A binder for this DUF1794 domain-containing protein, from a Microbacteriaceae bacterium, faces a problem of mixed chemistry. The site is mostly β-strand, with nonpolar side chains that favor burial alongside charged ones that need water or a polar partner.

Target: MFTLPEGLPVELNPLAFLVGTWSGVGVVSSKFVNTEEPIEQKFQQQLTFSVGTGNYITYHATSRLLGLATDGSEDIELPAELGFWHLVRNAESADHGPTLLPGSGEPSIKSAEDLEKLRNERGGFDIEASIIHPSGAYEFYSGQVKAGRIDMRTVPGSHMPGHLVEAGKAWGYAERMYGTLTQEGVNKLLWVMEVASSVREPMVPLVSVELERIA

Starting design, a 94-residue minibinder: MKKDLIEFEYDGRRWIFYFGDKYSISLRVSENEDGTYSVVILVLFKDTDDDDFLRFHFVIDVDDDDDVYELFEEIIDEDLSKDEIRELIEDFIN

The predicted pose of the binder on its target:
């Protein structure tokens, strides 16, 4: 059963479909680091998107690589992902930040009519998303949300720490796509990630995930 | 009508997802700089143990993209087994 988050700011309506908790399975590929003999492995994932105190949602992914034992005794915890996702617009005095600076005045986006002014020429809304990893990798994305679909790509400001570069585990460019649908009353979320050594190099698949809403 | 089908198209990339009773399939088709297309197919089987999936990544010529969509349409017939799907994709690639 899906219900809209209580107290959702109007500005977050285009992202509301993400809010909640999702659980399912995916496949991860080592092809980027093992081009000749890639290993592909199944993992379980839980995603949580939560409403922030303003104009953003939080993103939290936990994953575990599935072993052969059905009781989970051979499963391996994979690194978490954390992030902040929001619509793109000019800052206003009512916005809080940077850091902990409080905003002042009234927010400009209070109604569906106000929100509609942010719609881009493609009929969607521009977004930015940050995703950080325990390794120190930091992915900053620019993209769009349109009718329950997100397409986003890393932009300058992203970082792969040197120890990953030296180990041959770093990519220089990534793309993510997220999409939702409802099948027989079950709300599903799919997402994929592809990576390359740099912009305009051939992309290789890294992650493909199918989830269903559990809250 | 395939109401369980979802499609994205953005910046020269197309994703198609199918959710069936026996398996789900994702298909990505992306244009490369040389005009070829990179294709990714992932099949996840719903009522099986660990390791029950298929994943393919290959390149096709620009004139062959309609053939990939025809292949996808053939696979979304939920009567196929894992071995039948694998054979169909491998025959297409080779």
């Amino acid at each position: 059963m899906f219900t809209l988050p209580e107290g959702l700011p109007v500005e977050l309506n285009p992202l509301a479909f993400l809010v909640g908790t999702w659980s399912g399975v995916g496949v991860v590929s080592s092809k980027f680091v093992n081009t000749e003999e890639p290993i592909e492995q199944k993992f379980q994932q839980q995603l949580t998107f939560s409403v922030g105190t303003g104009n953003y949602i939080t993103y939290h992914a936990t994953s575990r690589l599935l072993g052969l034992a059905t009781d989970g005794s051979e499963d391996i915890e994979l690194p978490a992902e954390l992030g902040f996702w929001h619509l793109v617009r000019n800052a206003e005095s009512a916005d809080h930040g940077p850091t902990l600076l409080p905003g002042s005045g009234e927010p400009s986006i209070k109604s569906a009519e106000d929100l509609e002014k942010l719609r881009n020429e493609r009929g969607g809304f521009d977004i930015e998303a940050s995703i950080i990893h325990p390794s120190g990798a930091y992915e900053f994305y620019s993209g769009q949300v349109k009718a329950g679909r997100i397409d986003m790509r890393t932009v300058p400001g992203s970082h792969m720490p040197g120890h990953l570069v030296e180990a041959g585990k770093a990519w220089g460019y990534a793309e993510r796509m997220y999409g939702t649908l409802t099948q027989e009353g079950v709300n599903k979320l799919l997402w994929v990630m592809e990576v390359a050594s740099s912009v305009r190099e051939p992309m290789v698949p890294l992650v493909s995930v199918e989830l269903e809403r559990i809250a | 009508m395939k109401k369980d089908l979802i499609e994205f198209e953005y910046d020269g990339r197309r994703w198609i997802f199918y959710f069936g009773d026996k398996y789900s399939i994702s298909l990505r088709v992306s244009e490369n700089e040389d005009g070829t297309y990179s294709v990714v197919i992932l099949v996840l089987f719903k009522d099986t143990d660990d390791d029950d999936f298929l994943r393919f990544h290959f390149v096709i010529d620009v004139d062959d993209d309609d053939d990939v969509y025809e292949l996808f349409e053939e696979i979304i017939d939920e009567d196929l087994s894992k071995d039948e799907i694998r054979e169909l994709i491998e025959d297409f690639i080779n």

All structures and binding changes here come from computer modelling, not laboratory measurement. Every mutation is in the binder, and each variant is built on and compared with the running best.

## Variant 1: F53W

What happens when F53W enlarges an aromatic ring in a loop?

Prediction: The variant scores below the starting design, which remains the running best. F53 lies against target V27 and E40, but with tryptophan the complex cannot be modelled reliably. The larger ring may not fit, though this cannot be checked without a dependable pose.

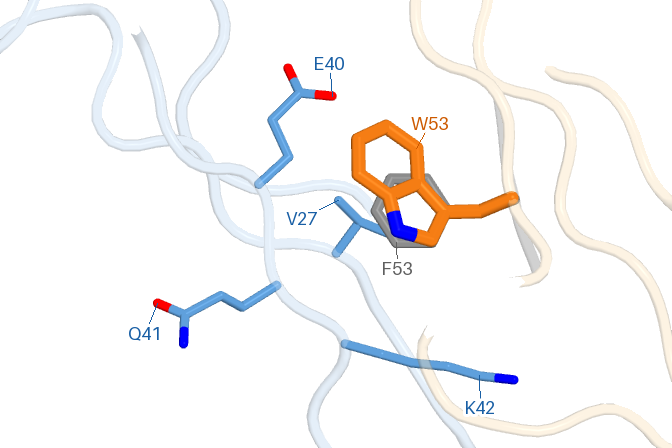
F53W laid onto the earlier pose near target V27, E40 and K42, with the old side chain gray, the new one orange and target residues blue. Here and below, any dashes link polar atoms that lie close in one sampled model; the text counts only contacts that most of the models share.

## Variant 2: Y10I

How does Y10I, in the first strand, compare?

Prediction: Predicted affinity rises sharply, and Y10I is carried forward. Tyrosine packs against target D151; isoleucine keeps that contact and adds target R122. Binder K46 also gains a salt bridge to target E210. A compact, β-branched side chain suits a strand and may let the two surfaces settle together better.

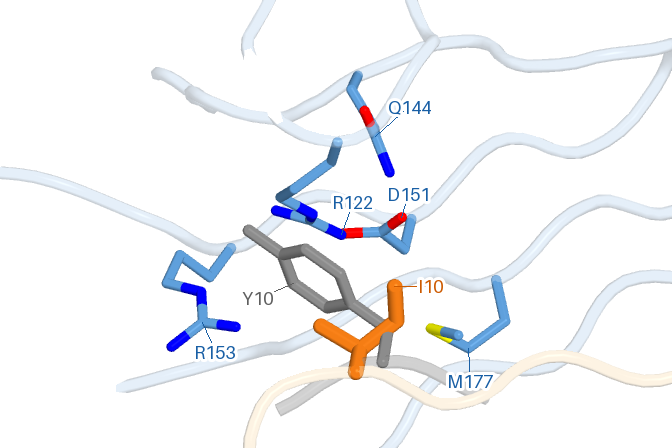
Y10I with target R122, Q144, D151, R153 and M177.

## Variant 3: D4M

What follows when D4M removes a charge from a loop near the N-terminus?

Prediction: The modelled interface deteriorates, so D4 stays. Aspartate hydrogen-bonds to target Q183, whereas methionine only rests against it. Backbone hydrogen bonds from binder E7 to target R149 and binder F19 to target Q183 also disappear, suggesting that aspartate helps align the strands.

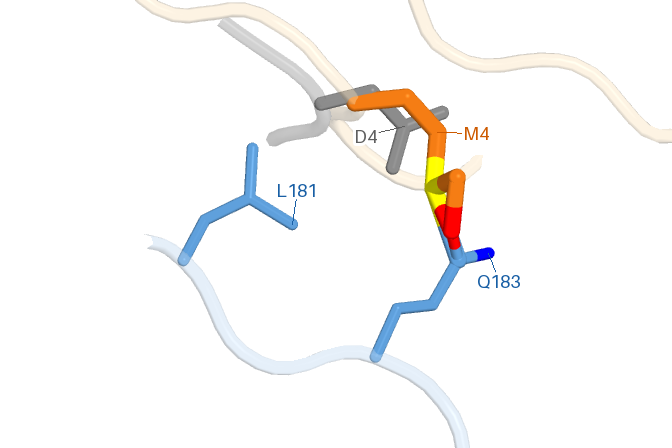
D4M beside target L181 and Q183.

## Variant 4: S24T

Does the extra methyl group of S24T matter in the third strand?

Prediction: This variant scores below the running best and is dropped. Threonine keeps serine's hydrogen bond to target E210 and adds packing there. However, binder I6 loses target G179, and binder E7 loses its backbone bond to target R149. The added bulk may nudge the binder's sheet out of place.

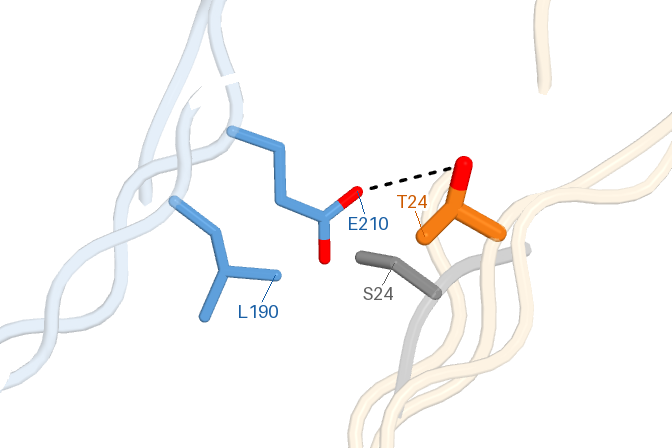
S24T beside target L190 and E210.

## Variant 5: R28M

What does R28M do farther along the third strand?

Prediction: Predicted affinity falls steeply, and R28 is retained. Arginine forms a salt bridge with target E194. Methionine is also long but has no charge, and the variant yields no trustworthy pose. The charge pair probably helps locate the binder.

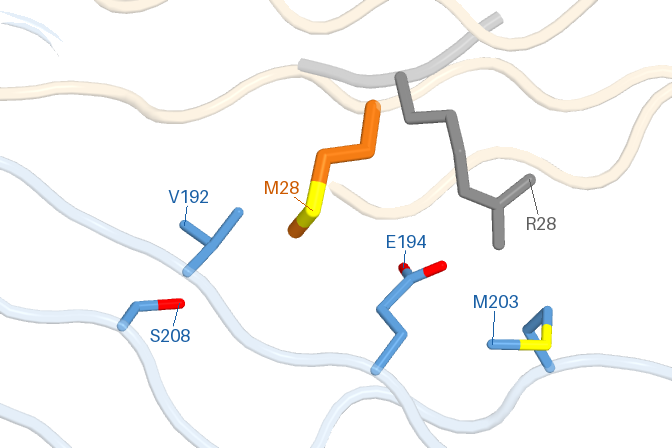
R28M among target V192, E194, M203 and S208.

## Variant 6: F8N

How does the first strand respond when F8N trades a ring for a small amide?

Prediction: The variant scores about level with the running best and is not adopted. Phenylalanine contacts target R149, M177 and Y178; asparagine keeps only R149. Meanwhile, binder I10 reaches target Q144 and binder D11 pairs with target R122. The ring seems dispensable, perhaps because its neighbors compensate.

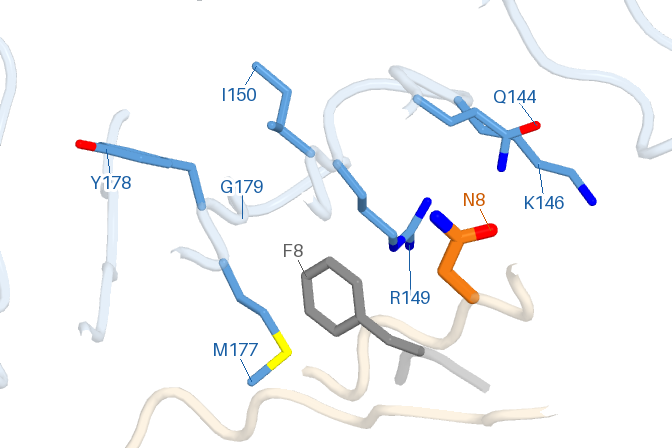
F8N near target R149, M177, Y178 and G179.

## Variant 7: L54E

What comes of placing an acid in a loop with L54E?

Prediction: The modelled interface improves, and L54E joins Y10I in the running best. Leucine has no consistent target contact, and glutamate only grazes target V27. Elsewhere, binder F8 leaves target M177 for Q144, K146 and D151. The effect may be indirect, since the local contacts do not explain it.

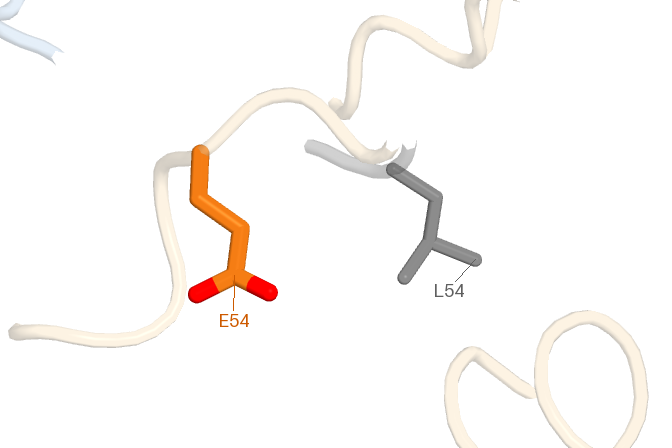
L54E, with the old binder laid onto the new pose and no target residue close enough to draw.

## Variant 8: D4E

What if D4E keeps the loop's charge but lengthens the side chain?

Prediction: Predicted affinity falls, and the mutation is discarded. Aspartate's hydrogen bond to target Q183 gives way to glancing contact with target L181 and Q183. Both methionine and glutamate lose this bond, so aspartate's short reach appears to matter, and charge alone is insufficient.

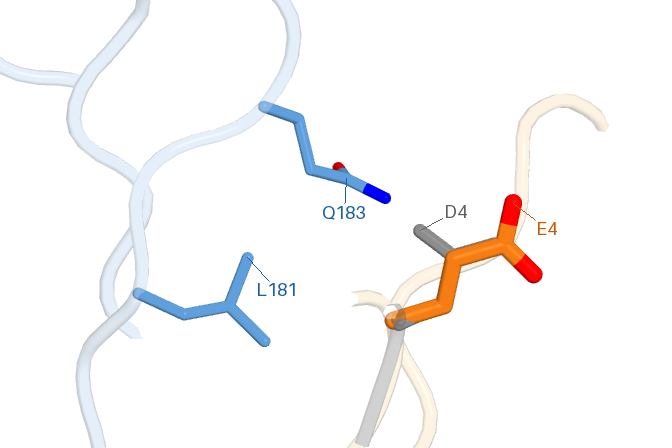
D4E next to target L181 and Q183.

## Variant 9: F17M

How does the flexible side chain of F17M fare in the second strand?

Prediction: It scores below the running best, which keeps F17. The ring covers target M177, Y178, G179, L190 and V192, while methionine reaches only M177 and L190. Glycine has no side chain, so the target offers a low, nonpolar patch that a broad ring probably fills better.

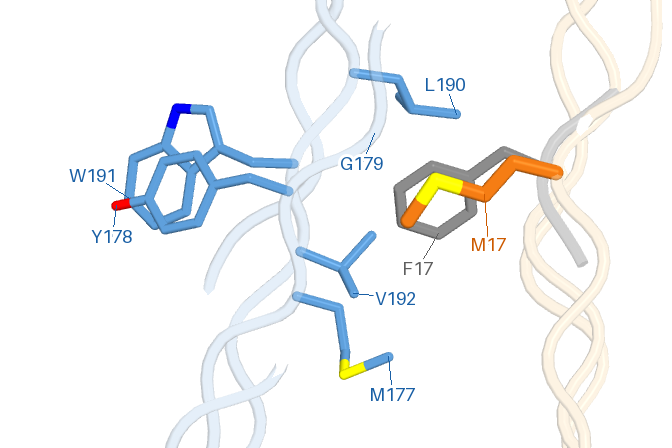
F17M over target M177, Y178, G179, L190 and V192.

## Variant 10: R13H

What is the effect of R13H, earlier in the second strand?

Prediction: The modelled interface deteriorates badly, so R13 stays. Arginine forms salt bridges with target D151 and E175, despite the like charge of target R153 nearby. With histidine, the binder shifts and this residue merely brushes target Q183 and E210. Shorter and mostly neutral, histidine presumably cannot hold the two acids.

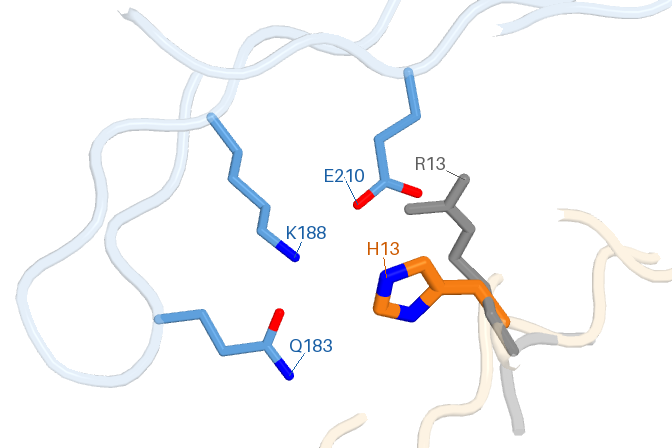
R13H near target Q183, K188 and E210, with the old binder laid onto the new pose.

## Variant 11: F19Q

What happens when F19Q puts an amide in the second strand?

Prediction: The variant scores far below the running best and is set aside. F19 packs against target L181, K188 and L190, and its backbone hydrogen-bonds to target Q183. No reliable pose emerges with glutamine. It could in principle make the same backbone bond, so lost nonpolar packing is the likelier cause.

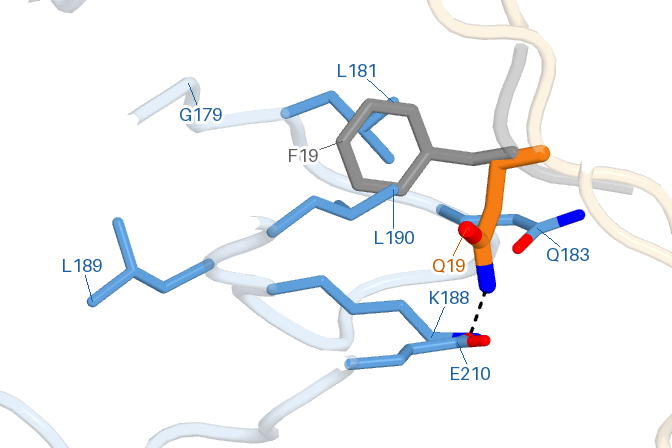
F19Q among target L181, Q183, K188 and L190.

## Variant 12: F17H

How does a polar ring compare, in F17H?

Prediction: Predicted affinity drops steeply, and F17 again stays. Of phenylalanine's contacts, histidine keeps only target L190, while adding a hydrogen bond to target E210. It fares worse than methionine did, suggesting that this patch needs nonpolar surface as well as breadth.

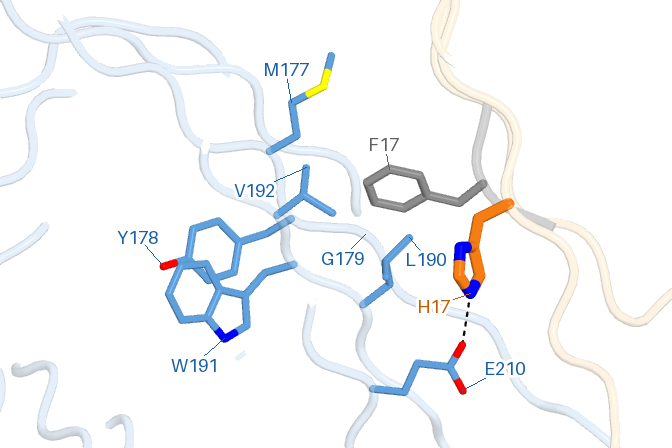
F17H with target M177, G179, L190, V192 and E210.

## Variant 13: I10R

What does a positive charge bring to the first strand in I10R?

Prediction: The modelled interface deteriorates markedly, and I10 is kept. Isoleucine packs against target R122, Q144 and D151. Arginine instead forms salt bridges with target D151 and E175, close to positive target R153. The pose shifts, and binder E7 loses its backbone bond to target R149. Arginine may compete with binder R13 for those acids; like tyrosine, it may also be too large.

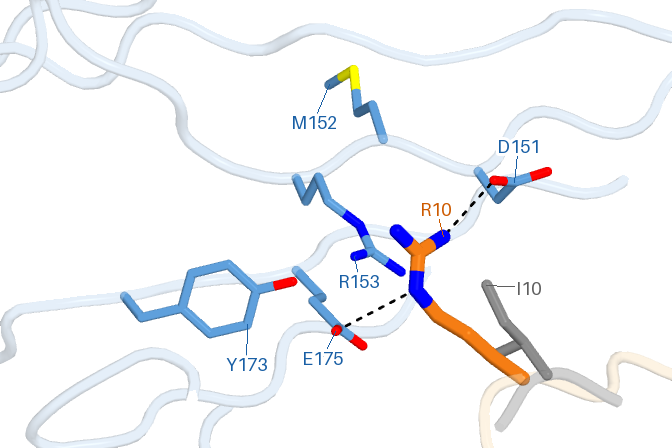
I10R near target D151, R153 and E175, with the old binder laid onto the new pose.

## Variant 14: F8S

What results when F8S replaces a first-strand ring with a hydroxyl?

Prediction: The variant scores above the running best, and F8S is carried forward. Phenylalanine here lies against target Q144, K146, R149 and D151, all polar. Serine keeps R149 and hydrogen-bonds to D151, while binder W15 gains target Y178. Asparagine made little difference before L54E was present, so polarity alone may not explain the gain; serine's size and hydrogen bond plausibly help.

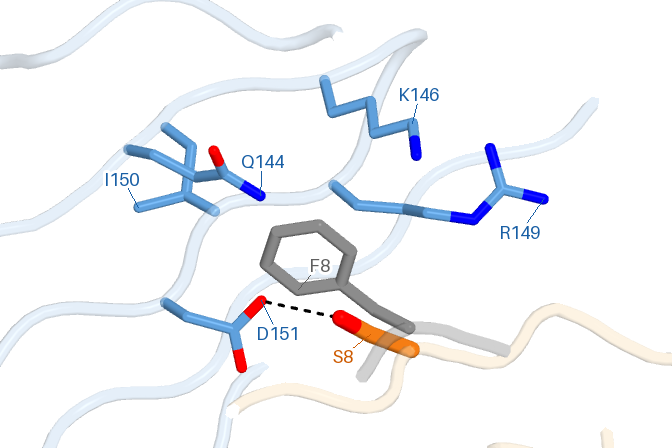
F8S among target Q144, K146, R149 and D151.

## Variant 15: R55L

How does R55L, which makes a loop residue nonpolar, compare?

Prediction: Predicted affinity falls, so R55 remains. Arginine has only slight contact with target E40 at this stage, while leucine packs against target V27 and S208. However, binder S8 and W15 both lose their hydrogen bonds to target D151. The new packing may tilt the binder at the expense of those distant bonds.

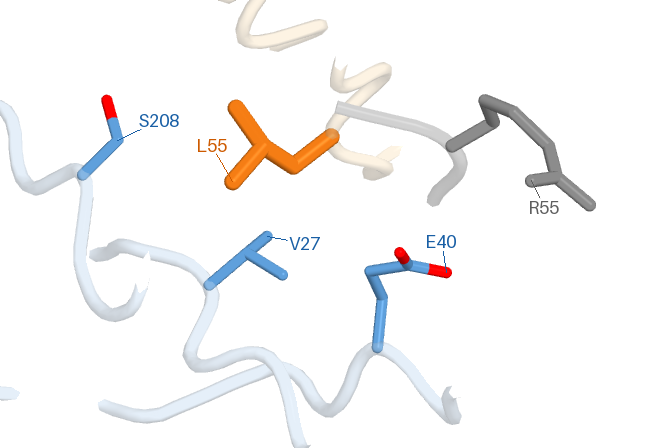
R55L near target V27, E40 and S208.

## What this target wants

The best design overall combines Y10I, L54E and F8S. It scores far above the start, and its interface is modelled with confidence.

Final design: MKKDLIESEIDGRRWIFYFGDKYSISLRVSENEDGTYSVVILVLFKDTDDDDFERFHFVIDVDDDDDVYELFEEIIDEDLSKDEIRELIEDFIN

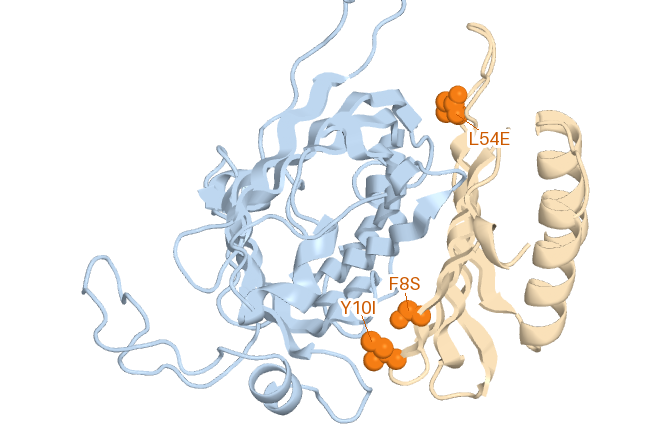
The final complex, with the target pale blue, the binder pale orange and side chains that differ from the start as orange spheres.

The predictions favor phenylalanines at binder positions 17 and 19, covering the target's nonpolar patch of M177, G179, L181, L190 and V192. Binder W15 packs alongside, though it was never varied. Around this center they favor arginine at binder position 13 for target D151 and E175, and at position 28 for target E194.

Compact side chains suit the binder's remaining anchors in the models: aspartate at 4 for target Q183, serine at 8 for target D151, isoleucine at 10 against target R122 and Q144, and serine at 24 for target E210. In the loop, F53, E54 and R55 are preferred to the alternatives tried, for less clear reasons.

The predictions argue against polar replacements for F17 or F19, removing the charge of R13 or R28, and enlarging the side chains at 4, 10, 24 or 53. A new local contact is not worth pursuing if it disturbs the hydrogen bonds that appear to align the binder.